Engineer: The target is the small subunit of bacterial nitrite reductase (NAD(P)H).

Target sequence: MIIKREKEFQLICKVTDLKENEGKRFIIDDVEFAVFKVNGEIFALNNICPHQKSAIIYNGFIEDGKVVCPAHGWEFNLCDGKQGFGKSGLDSYSVKVENGNVYVKVFSKELDW

Starting minibinder: SPLREFYRVMLAFMASYGFALMERLRRNFIKNYERYKNDAKAALNAFANYIRILSVMVGEEEVRPLREELDYLAAQQ

Predicted structure:
């Protein structure tokens, strides 16, 4: 059984540190994630592309509400990290913006007996 | 122009990276660069972002002419 170990919201940057459609990489504890600002909304997704387990999602480009991995063109919805039935997705993390500051709450997945 | 030079660099590597993905990147760059045709700073930011994405695919040395063009255009602002 897989369980999530959630962390508290942590400050990562100011909203003004993010450029439109550009990914930025962050690490909280052992969770590496990519943050995107798209039409003023901010999304946080795991940075590891499941295709080759490459830490490359922050270098992806934005197309129609999805991030496209530059390695082989796998697409992941910005809102939830999913790419469709039967395919691996990206973990998606909660984002909070307060007073121009961006906070993210990450989780790690563990096996539980 | 940024569109023409970006395409030239891409052509050198289309066979290595597959035509479909490179063509998506090219179309995506055109759309985003032209979206900001009336905002030179935003257009240059878009150009910079797509140079960075392309450099992941083809290597930093291969995008050097694009970064030089970016610097030239930025100096004109």
């Amino acid at each position: 059984m897989i369980i999530k170990r959630e962390k508290e919201f942590q400050l990562i940057c100011k909203v003004t540190d993010l450029k439109e459609n550009e990914g930025k990489r962050f690490i909280i504890d052992d969770v590496e994630f990519a943050v995107f600002k798209v039409n003023g909304e901010i999304f946080a997704l795991n940075n590891i592309c499941p295709h080759q387990k490459s830490a490359i999602i922050y270098n992806g480009f934005i197309e129609d509400g999805k991030v496209v991995c530059p390695a082989h063109g796998w697409e992941f919805n910005l809102c939830d990290g999913k790419q469709g039935f039967g395919k691996s997705g990206l973990d998606s993390y909660s984002v909070k913006v307060e007073n121009g500051n961006v906070y993210v709450k990450v989780f790690s997945k563990e096996l539980d007996w | 122009s940024p569109l023409r030079e970006f395409y030239r660099v891409m052509l050198a590597f289309m066979a290595s990276y597959g035509f479909a993905l490179m063509e998506r990147l090219r179309r995506n760059f055109i759309k985003n660069y032209e979206r900001y045709k009336n905002d030179a700073k935003a257009a240059l930011n878009a150009f910079a972002n797509y140079i960075r994405i392309l450099s992941v695919m083809v290597g930093e040395e291969e995008v050097r002419p694009l970064r030089e063009e970016l610097d030239y255009l930025a100096a004109q602002q």

Analyst: All structures and effects on binding here are computed, not measured.

Engineer: The first mutant is Asn45→Asp + Arg52→Lys, in the binder's third helix. Asn45 grazes target Lys19, and Arg52 hydrogen-bonds to target Asn59. What happens?

Analyst: It outperforms the starting design in silico and becomes the parent for further swaps. Asp45 forms a salt bridge with Lys19, while Lys52 lies against Asn59 and hydrogen-bonds to the backbone of target Gly23. The new charge pair is a plausible reason, though the swaps aren't separated.

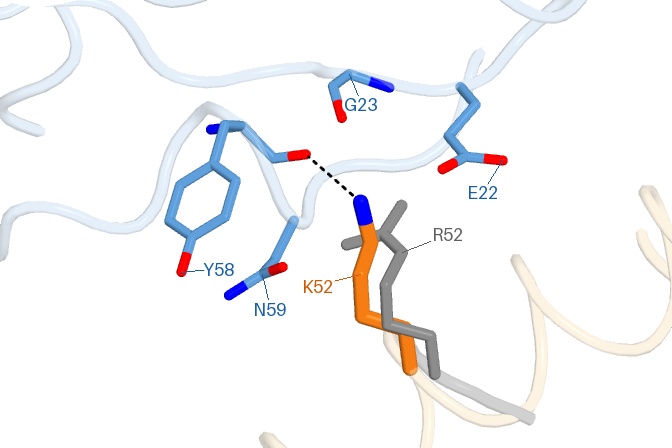
Arg52→Lys near target Glu22, Gly23 and Asn59, with the old side chain gray, the new one orange and target residues blue. Only one of the repeated predictions is pictured each time, with dashes for its possible hydrogen bonds; the discussion ignores those that don't recur across predictions.

Engineer: What about Tyr50→Gln + Lys52→Glu? Tyr50 only brushes target Phe61, and Lys52 has those contacts with Gly23 and Asn59.

Analyst: That is predicted to diminish binding, so the parent stays. Gln50 has no lasting contact, and Glu52 loses the backbone bond and hardly reaches Asn59. A negative charge may also be unwelcome near target Glu22.

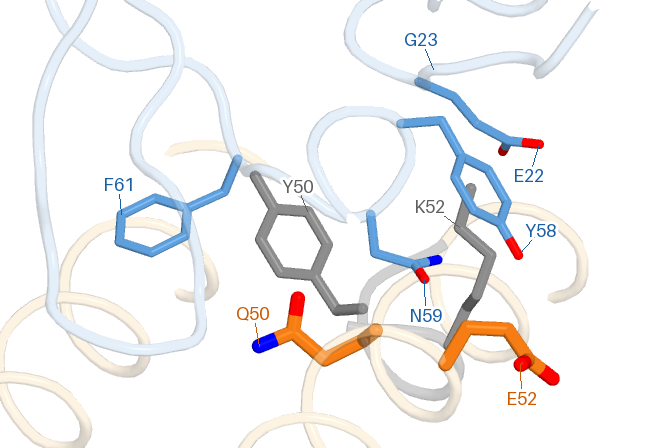
Lys52→Glu and Tyr50→Gln with target Glu22, Gly23, Asn59 and Phe61.

Engineer: Further along that helix, take Val56→Ile + Met57→Asp. Both original residues rest on target Pro70, and Val56 also meets Asn59.

Analyst: The mutant is predicted to bind far worse, and no reliable bound arrangement emerges. I suspect the cost of pressing a charged aspartate against proline's nonpolar ring, but the larger isoleucine could contribute.

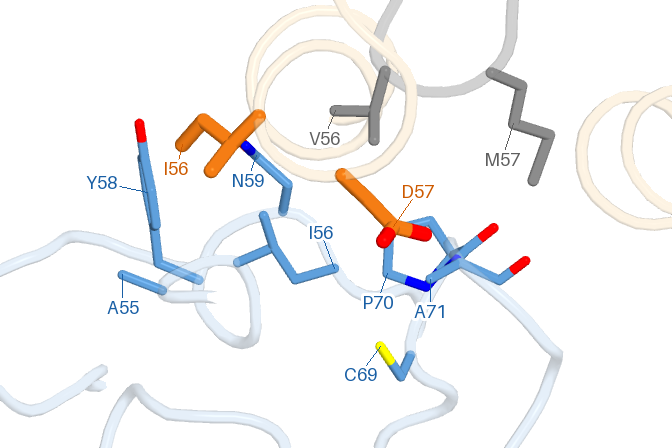
Val56→Ile and Met57→Asp overlaid on the parent's pose, near target Asn59, Pro70 and Ala71.

Engineer: And Leu25→Ala + Asp45→Glu? Leu25, in the second helix, sits against target Phe61, and Asp45 pairs with target Lys19.

Analyst: It underperforms the parent in silico. Ala25 still touches Phe61, but has less surface to offer the ring. Glu45 touches Lys19 without a salt bridge, so keeping the charge doesn't preserve the pairing. Either could explain the drop.

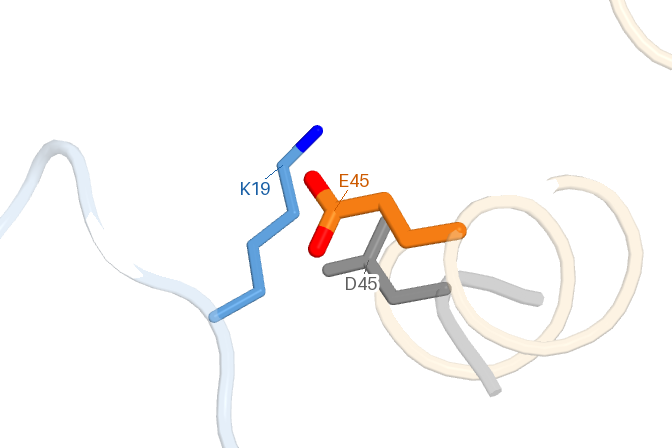
Asp45→Glu beside target Lys19.

Engineer: How does Asn49→Arg + Val56→Lys fare? Asn49 hydrogen-bonds to the backbone of target Asn21 and leans on Glu22, while Val56 covers target Asn59 and Pro70.

Analyst: It is a much poorer predicted binder. Arg49 bonds to the backbone of target Glu20 and touches Asn21 and Glu22. Lys56 meets the target's Ile56, Asn59 and Pro70, but binder Lys52 loses its hold on Gly23 and Asn59. The long, charged newcomers may displace it, and lysine seems ill suited to that largely nonpolar patch.

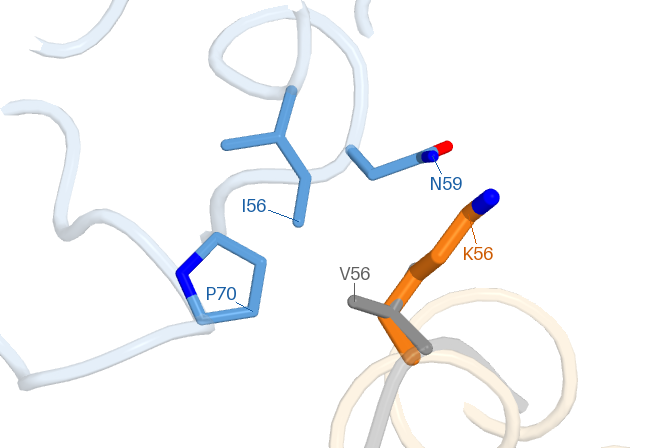
Val56→Lys among target Ile56, Asn59 and Pro70.

Engineer: Consider Arg26→Lys + Lys52→Thr. Arg26 has no steady contact with the target, while Lys52 reaches target Gly23 and Asn59.

Analyst: This pair is predicted to boost binding, and the mutant becomes the parent. Lys26 makes no steady contact either, and Thr52 only skims Asn59, so the swapped residues don't explain the gain. Elsewhere, binder Leu21 picks up target Pro70, and binder Arg24 gains target Val68 and a backbone hydrogen bond to Gly73, although binder Asn32 loses its bond to target Asn21. The second helix may settle more favorably.

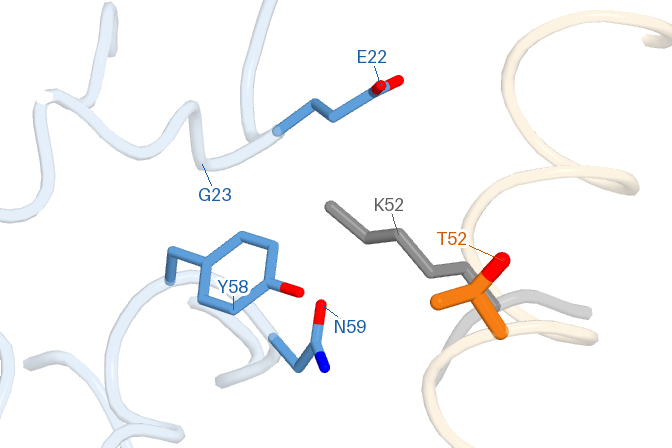
Lys52→Thr near target Glu22, Gly23 and Asn59.

Engineer: From that parent, what does Phe47→Ile + Thr52→Arg do? Phe47 doesn't engage the target, and Thr52 just skims target Asn59.

Analyst: It is predicted to be tolerated, with essentially no change, and isn't carried forward. Arg52 forms a salt bridge with target Glu22, while Ile47 stays clear of the interface. The bridge may add little, or losing the phenylalanine may offset it within the binder.

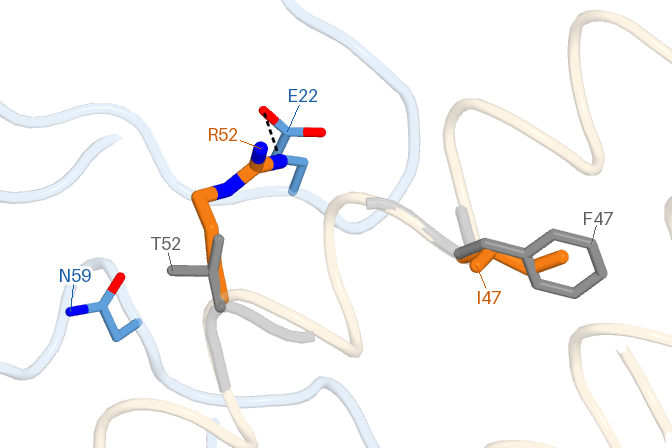
Thr52→Arg and Phe47→Ile with target Glu22 and Asn59.

Engineer: What about Ala42→Glu + Asp45→Glu? Ala42 has no regular target contact, and Asp45 bridges to target Lys19.

Analyst: The prediction is for worse binding. Glu42 finds no partner, and Glu45 again touches Lys19 without the salt bridge. Binder Lys31 also loses its bridge to target Asp64. Glutamate's extra methylene may put its charge in the wrong place for Lys19.

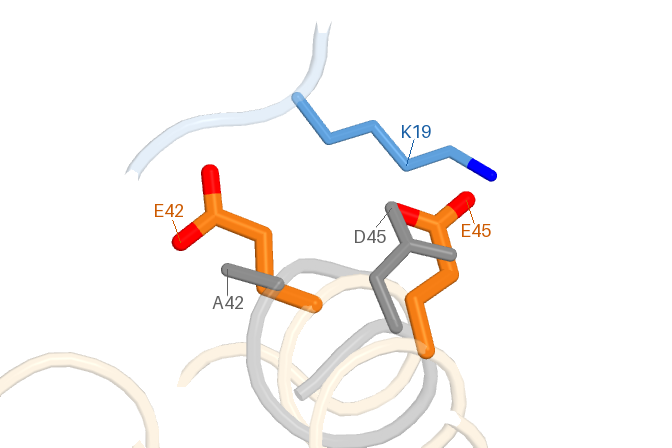
Asp45→Glu and Ala42→Glu with target Lys19.

Engineer: Take Leu25→Ala + Asn28→Gly. Both original residues lie against target Phe61, and Asn28 also hydrogen-bonds to the backbone of target Ile62.

Analyst: Together they are predicted to be severely damaging. Ala25 keeps some contact with Phe61, but Gly28 has no side chain to cover the ring or bond to that strand. Glycine also tends to destabilize helices, which could compound the loss.

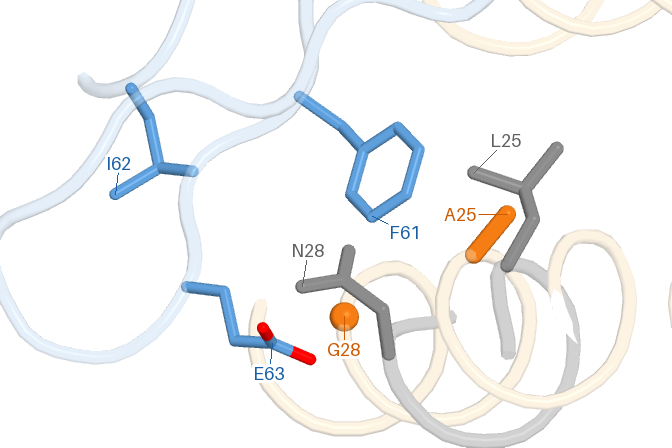
Asn28→Gly and Leu25→Ala beside target Phe61, Ile62 and Glu63.

Engineer: And larger residues, Asn28→Tyr + Asn49→Lys? Asn28 contacts target Phe61 and Ile62, and Asn49 rests on target Glu22.

Analyst: This mutant underperforms by a wide margin in silico. Tyr28 touches Phe61 and Ile62 but trades the Ile62 backbone bond for one to target Asn21. Lys49 bonds to target Asn59 and the Tyr58 backbone. Meanwhile, binder Arg24 loses its Gly73 bond and Lys31 its Asp64 bridge. With the glycine result, this suggests that asparagine's particular reach matters at position 28, though neither mutant isolates it.

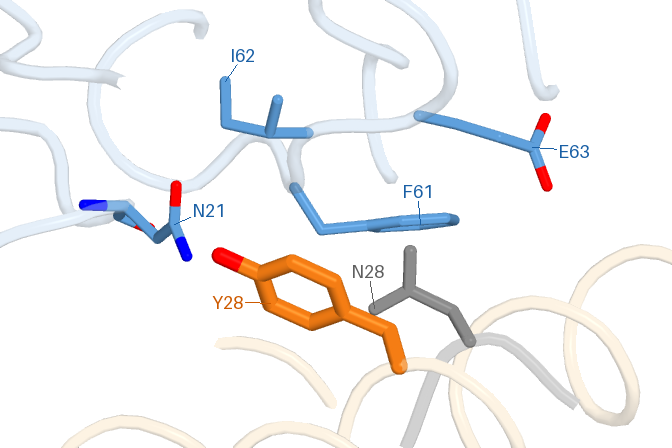
Asn28→Tyr with target Asn21, Phe61, Ile62 and Glu63.

Engineer: What happens with Leu25→Phe + Asn49→Tyr? Leu25 contacts target Phe61, and Asn49 contacts target Glu22.

Analyst: Predicted binding falls sharply, and the binder has no dependable placement, so I can't describe new contacts. The aromatic rings may be too bulky for the space between the helices and the target.

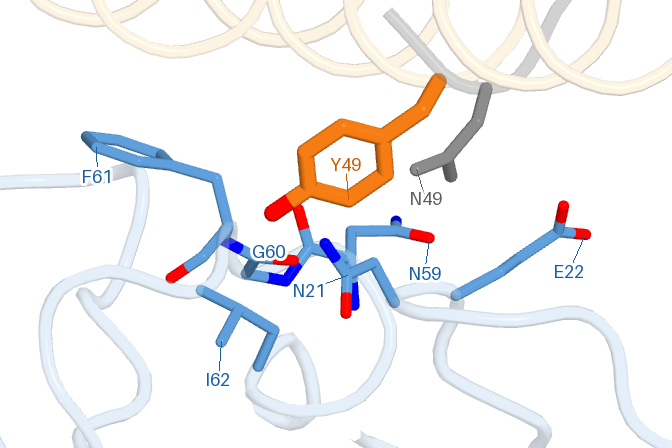
Asn49→Tyr overlaid on the parent's pose, near target Asn21, Glu22 and Phe61.

Engineer: Suppose the pair is Leu25→Phe + Met57→Asn, with Leu25 starting on target Phe61 and Met57 on target Pro70.

Analyst: That is a far poorer predicted binder than the parent. Phe25 reaches Phe61 and Pro70, and Asn57 hydrogen-bonds to the backbone of target Pro70 and Ala71. However, binder Leu21 leaves Phe61 and Pro70, and binder Arg24 leaves Phe61. The new ring may crowd out its neighbors, and polar bonds may not repay the loss of methionine's nonpolar contact.

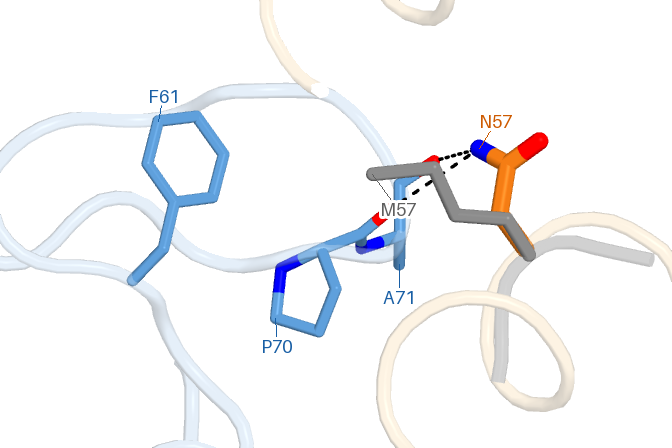
Met57→Asn near target Phe61, Pro70 and Ala71.

Engineer: How about Arg24→Tyr + Ile53→Ala? Arg24 forms salt bridges with target Glu63 and Glu75, bonds to the Gly73 backbone, and lies along Phe61 and Val68. Ile53 also touches Phe61.

Analyst: These swaps are predicted to diminish binding greatly, and no convincing complex is modelled. Tyrosine cannot supply a positive charge to those glutamates, and alanine offers Phe61 little cover. Electrostatic and hydrophobic anchoring probably suffer together.

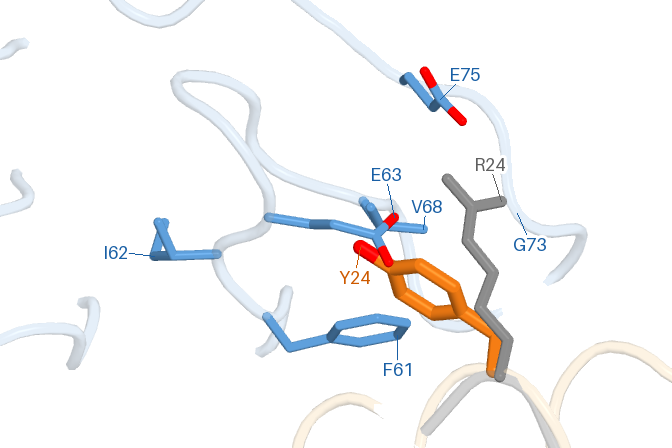
Arg24→Tyr overlaid on the parent's pose, near target Phe61, Glu63, Val68 and Glu75.

Engineer: And Glu23→Lys + Asp45→Glu? Glu23 makes no consistent target contact, while Asp45 pairs with target Lys19.

Analyst: It is predicted to bind much worse. Lys23 has no steady contact, and Glu45 once more lacks the salt bridge. Binder Arg24 loses its Gly73 bond and Lys31 its Asp64 bridge. Glu45 has now accompanied a decline with three different partner swaps, which points toward aspartate. The charge reversal beside Arg24 may deepen this drop.

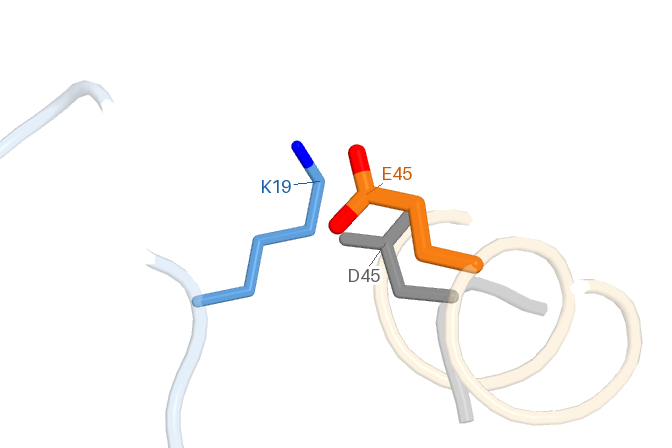
Asp45→Glu next to target Lys19.

Engineer: What does Arg35→His + Ile53→Leu do? Arg35 lightly touches target Glu20 and Asn21, and Ile53 sits on target Phe61.

Analyst: The pair is predicted to be highly damaging. His35 has no lasting contact. Leu53 spreads over target Asn59, Gly60, Phe61 and Pro70, while binder Arg24 loses Val68 and Lys31 its Asp64 bridge. Leucine's different branching may shift the fit despite its broader contact, and removing a positive charge near Glu20 could also matter.

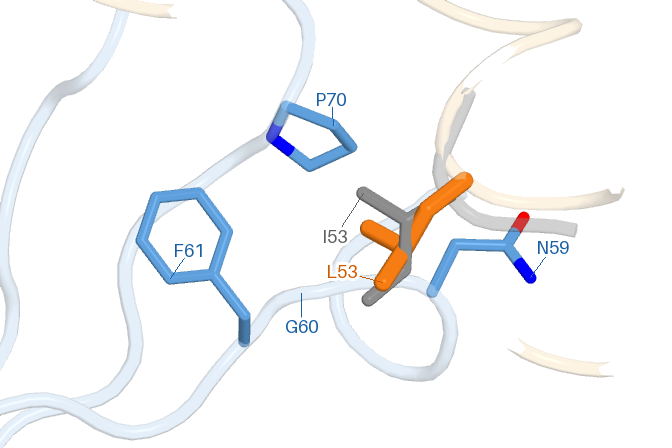
Ile53→Leu among target Asn59, Gly60, Phe61 and Pro70.

Engineer: Consider Arg4→Glu + Thr52→Arg. Arg4, in the first helix, doesn't engage the target, and Thr52 grazes target Asn59.

Analyst: This is a better predicted binder, and it becomes the parent. Arg52 forms a salt bridge with target Glu22 and a hydrogen bond to Asn59, while Glu4 has no steady contact. Those interactions plausibly help, but the same arginine swap gave no gain alongside Phe47→Ile, where the Asn59 bond was absent. The partner swap seems to matter, so arginine can't take sole credit.

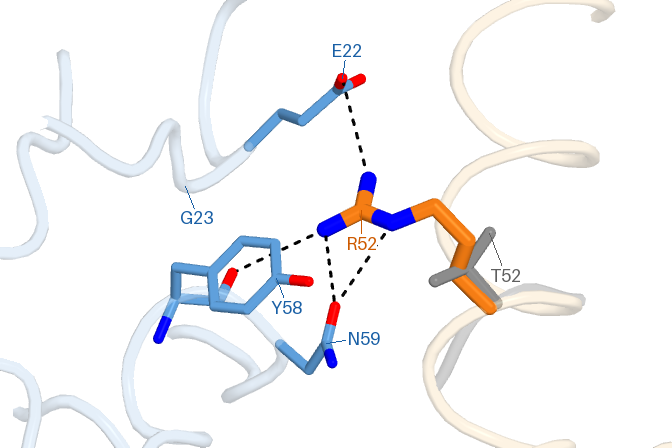
Thr52→Arg near target Glu22, Gly23 and Asn59.

Engineer: And Leu25→Thr + Val56→Ile? Leu25 lies on target Phe61, and Val56 on target Asn59 and Pro70.

Analyst: It underperforms the parent heavily in silico. Thr25 scarcely reaches Phe61, while Ile56 keeps valine's contacts. A shorter, more polar residue beside that ring is the likelier cause, although the binder's Ile56 also appeared in an earlier large decline.

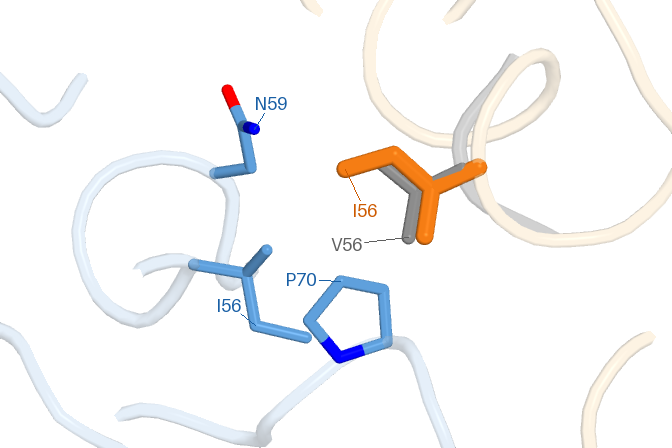
Val56→Ile beside target Ile56, Asn59 and Pro70.

Engineer: Which design is best overall?

Analyst: The parent carrying Arg4→Glu + Arg26→Lys + Asn45→Asp, with position 52 back at its original arginine. It is predicted to bind far better than the start, with a confidently modelled interface. Of the changed residues, only Asp45 steadily touches the target.

Final sequence: SPLEEFYRVMLAFMASYGFALMERLKRNFIKNYERYKNDAKAALDAFANYIRILSVMVGEEEVRPLREELDYLAAQQ

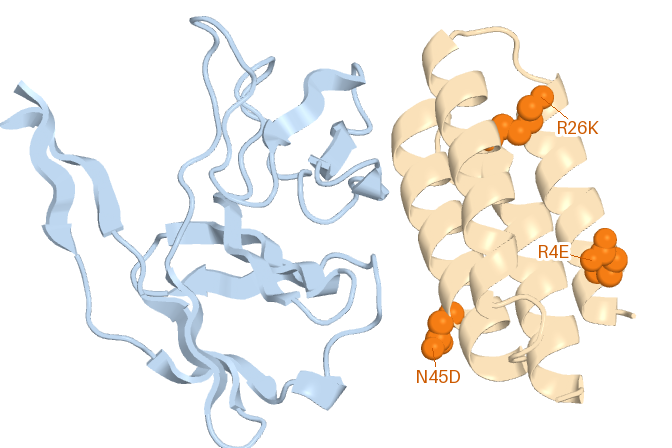
The final complex, with the target pale blue, the binder pale orange and side chains that differ from the start as orange spheres.

Engineer: So what does this target want from a binder?

Analyst: The predictions favor closely fitted nonpolar side chains over target Phe61 and Pro70. Binder Leu21 reaches both, Leu25 and Ile53 cover Phe61, and Val56 and Met57 cover Pro70. They also favor arginine at 24 for target Glu63 and Glu75, and asparagine at 28 for the Ile62 backbone.

Around that center, the best design matches charges: binder Asp45 with target Lys19, Lys31 with Asp64, Arg35 with Glu20, and Arg52 with Glu22. Position 52 is comparatively permissive, since lysine and threonine also appear in improved mutants.

Because the swaps came in pairs, the cautions are inferences. The predictions argue against glutamate at 45 or 52, replacing Leu25 with something smaller or aromatic, bulky residues at 49, and polar or charged residues at 56 and 57. Even close substitutes at 53 and 56 appear only in much poorer predicted binders, so shape seems to matter along with hydrophobicity.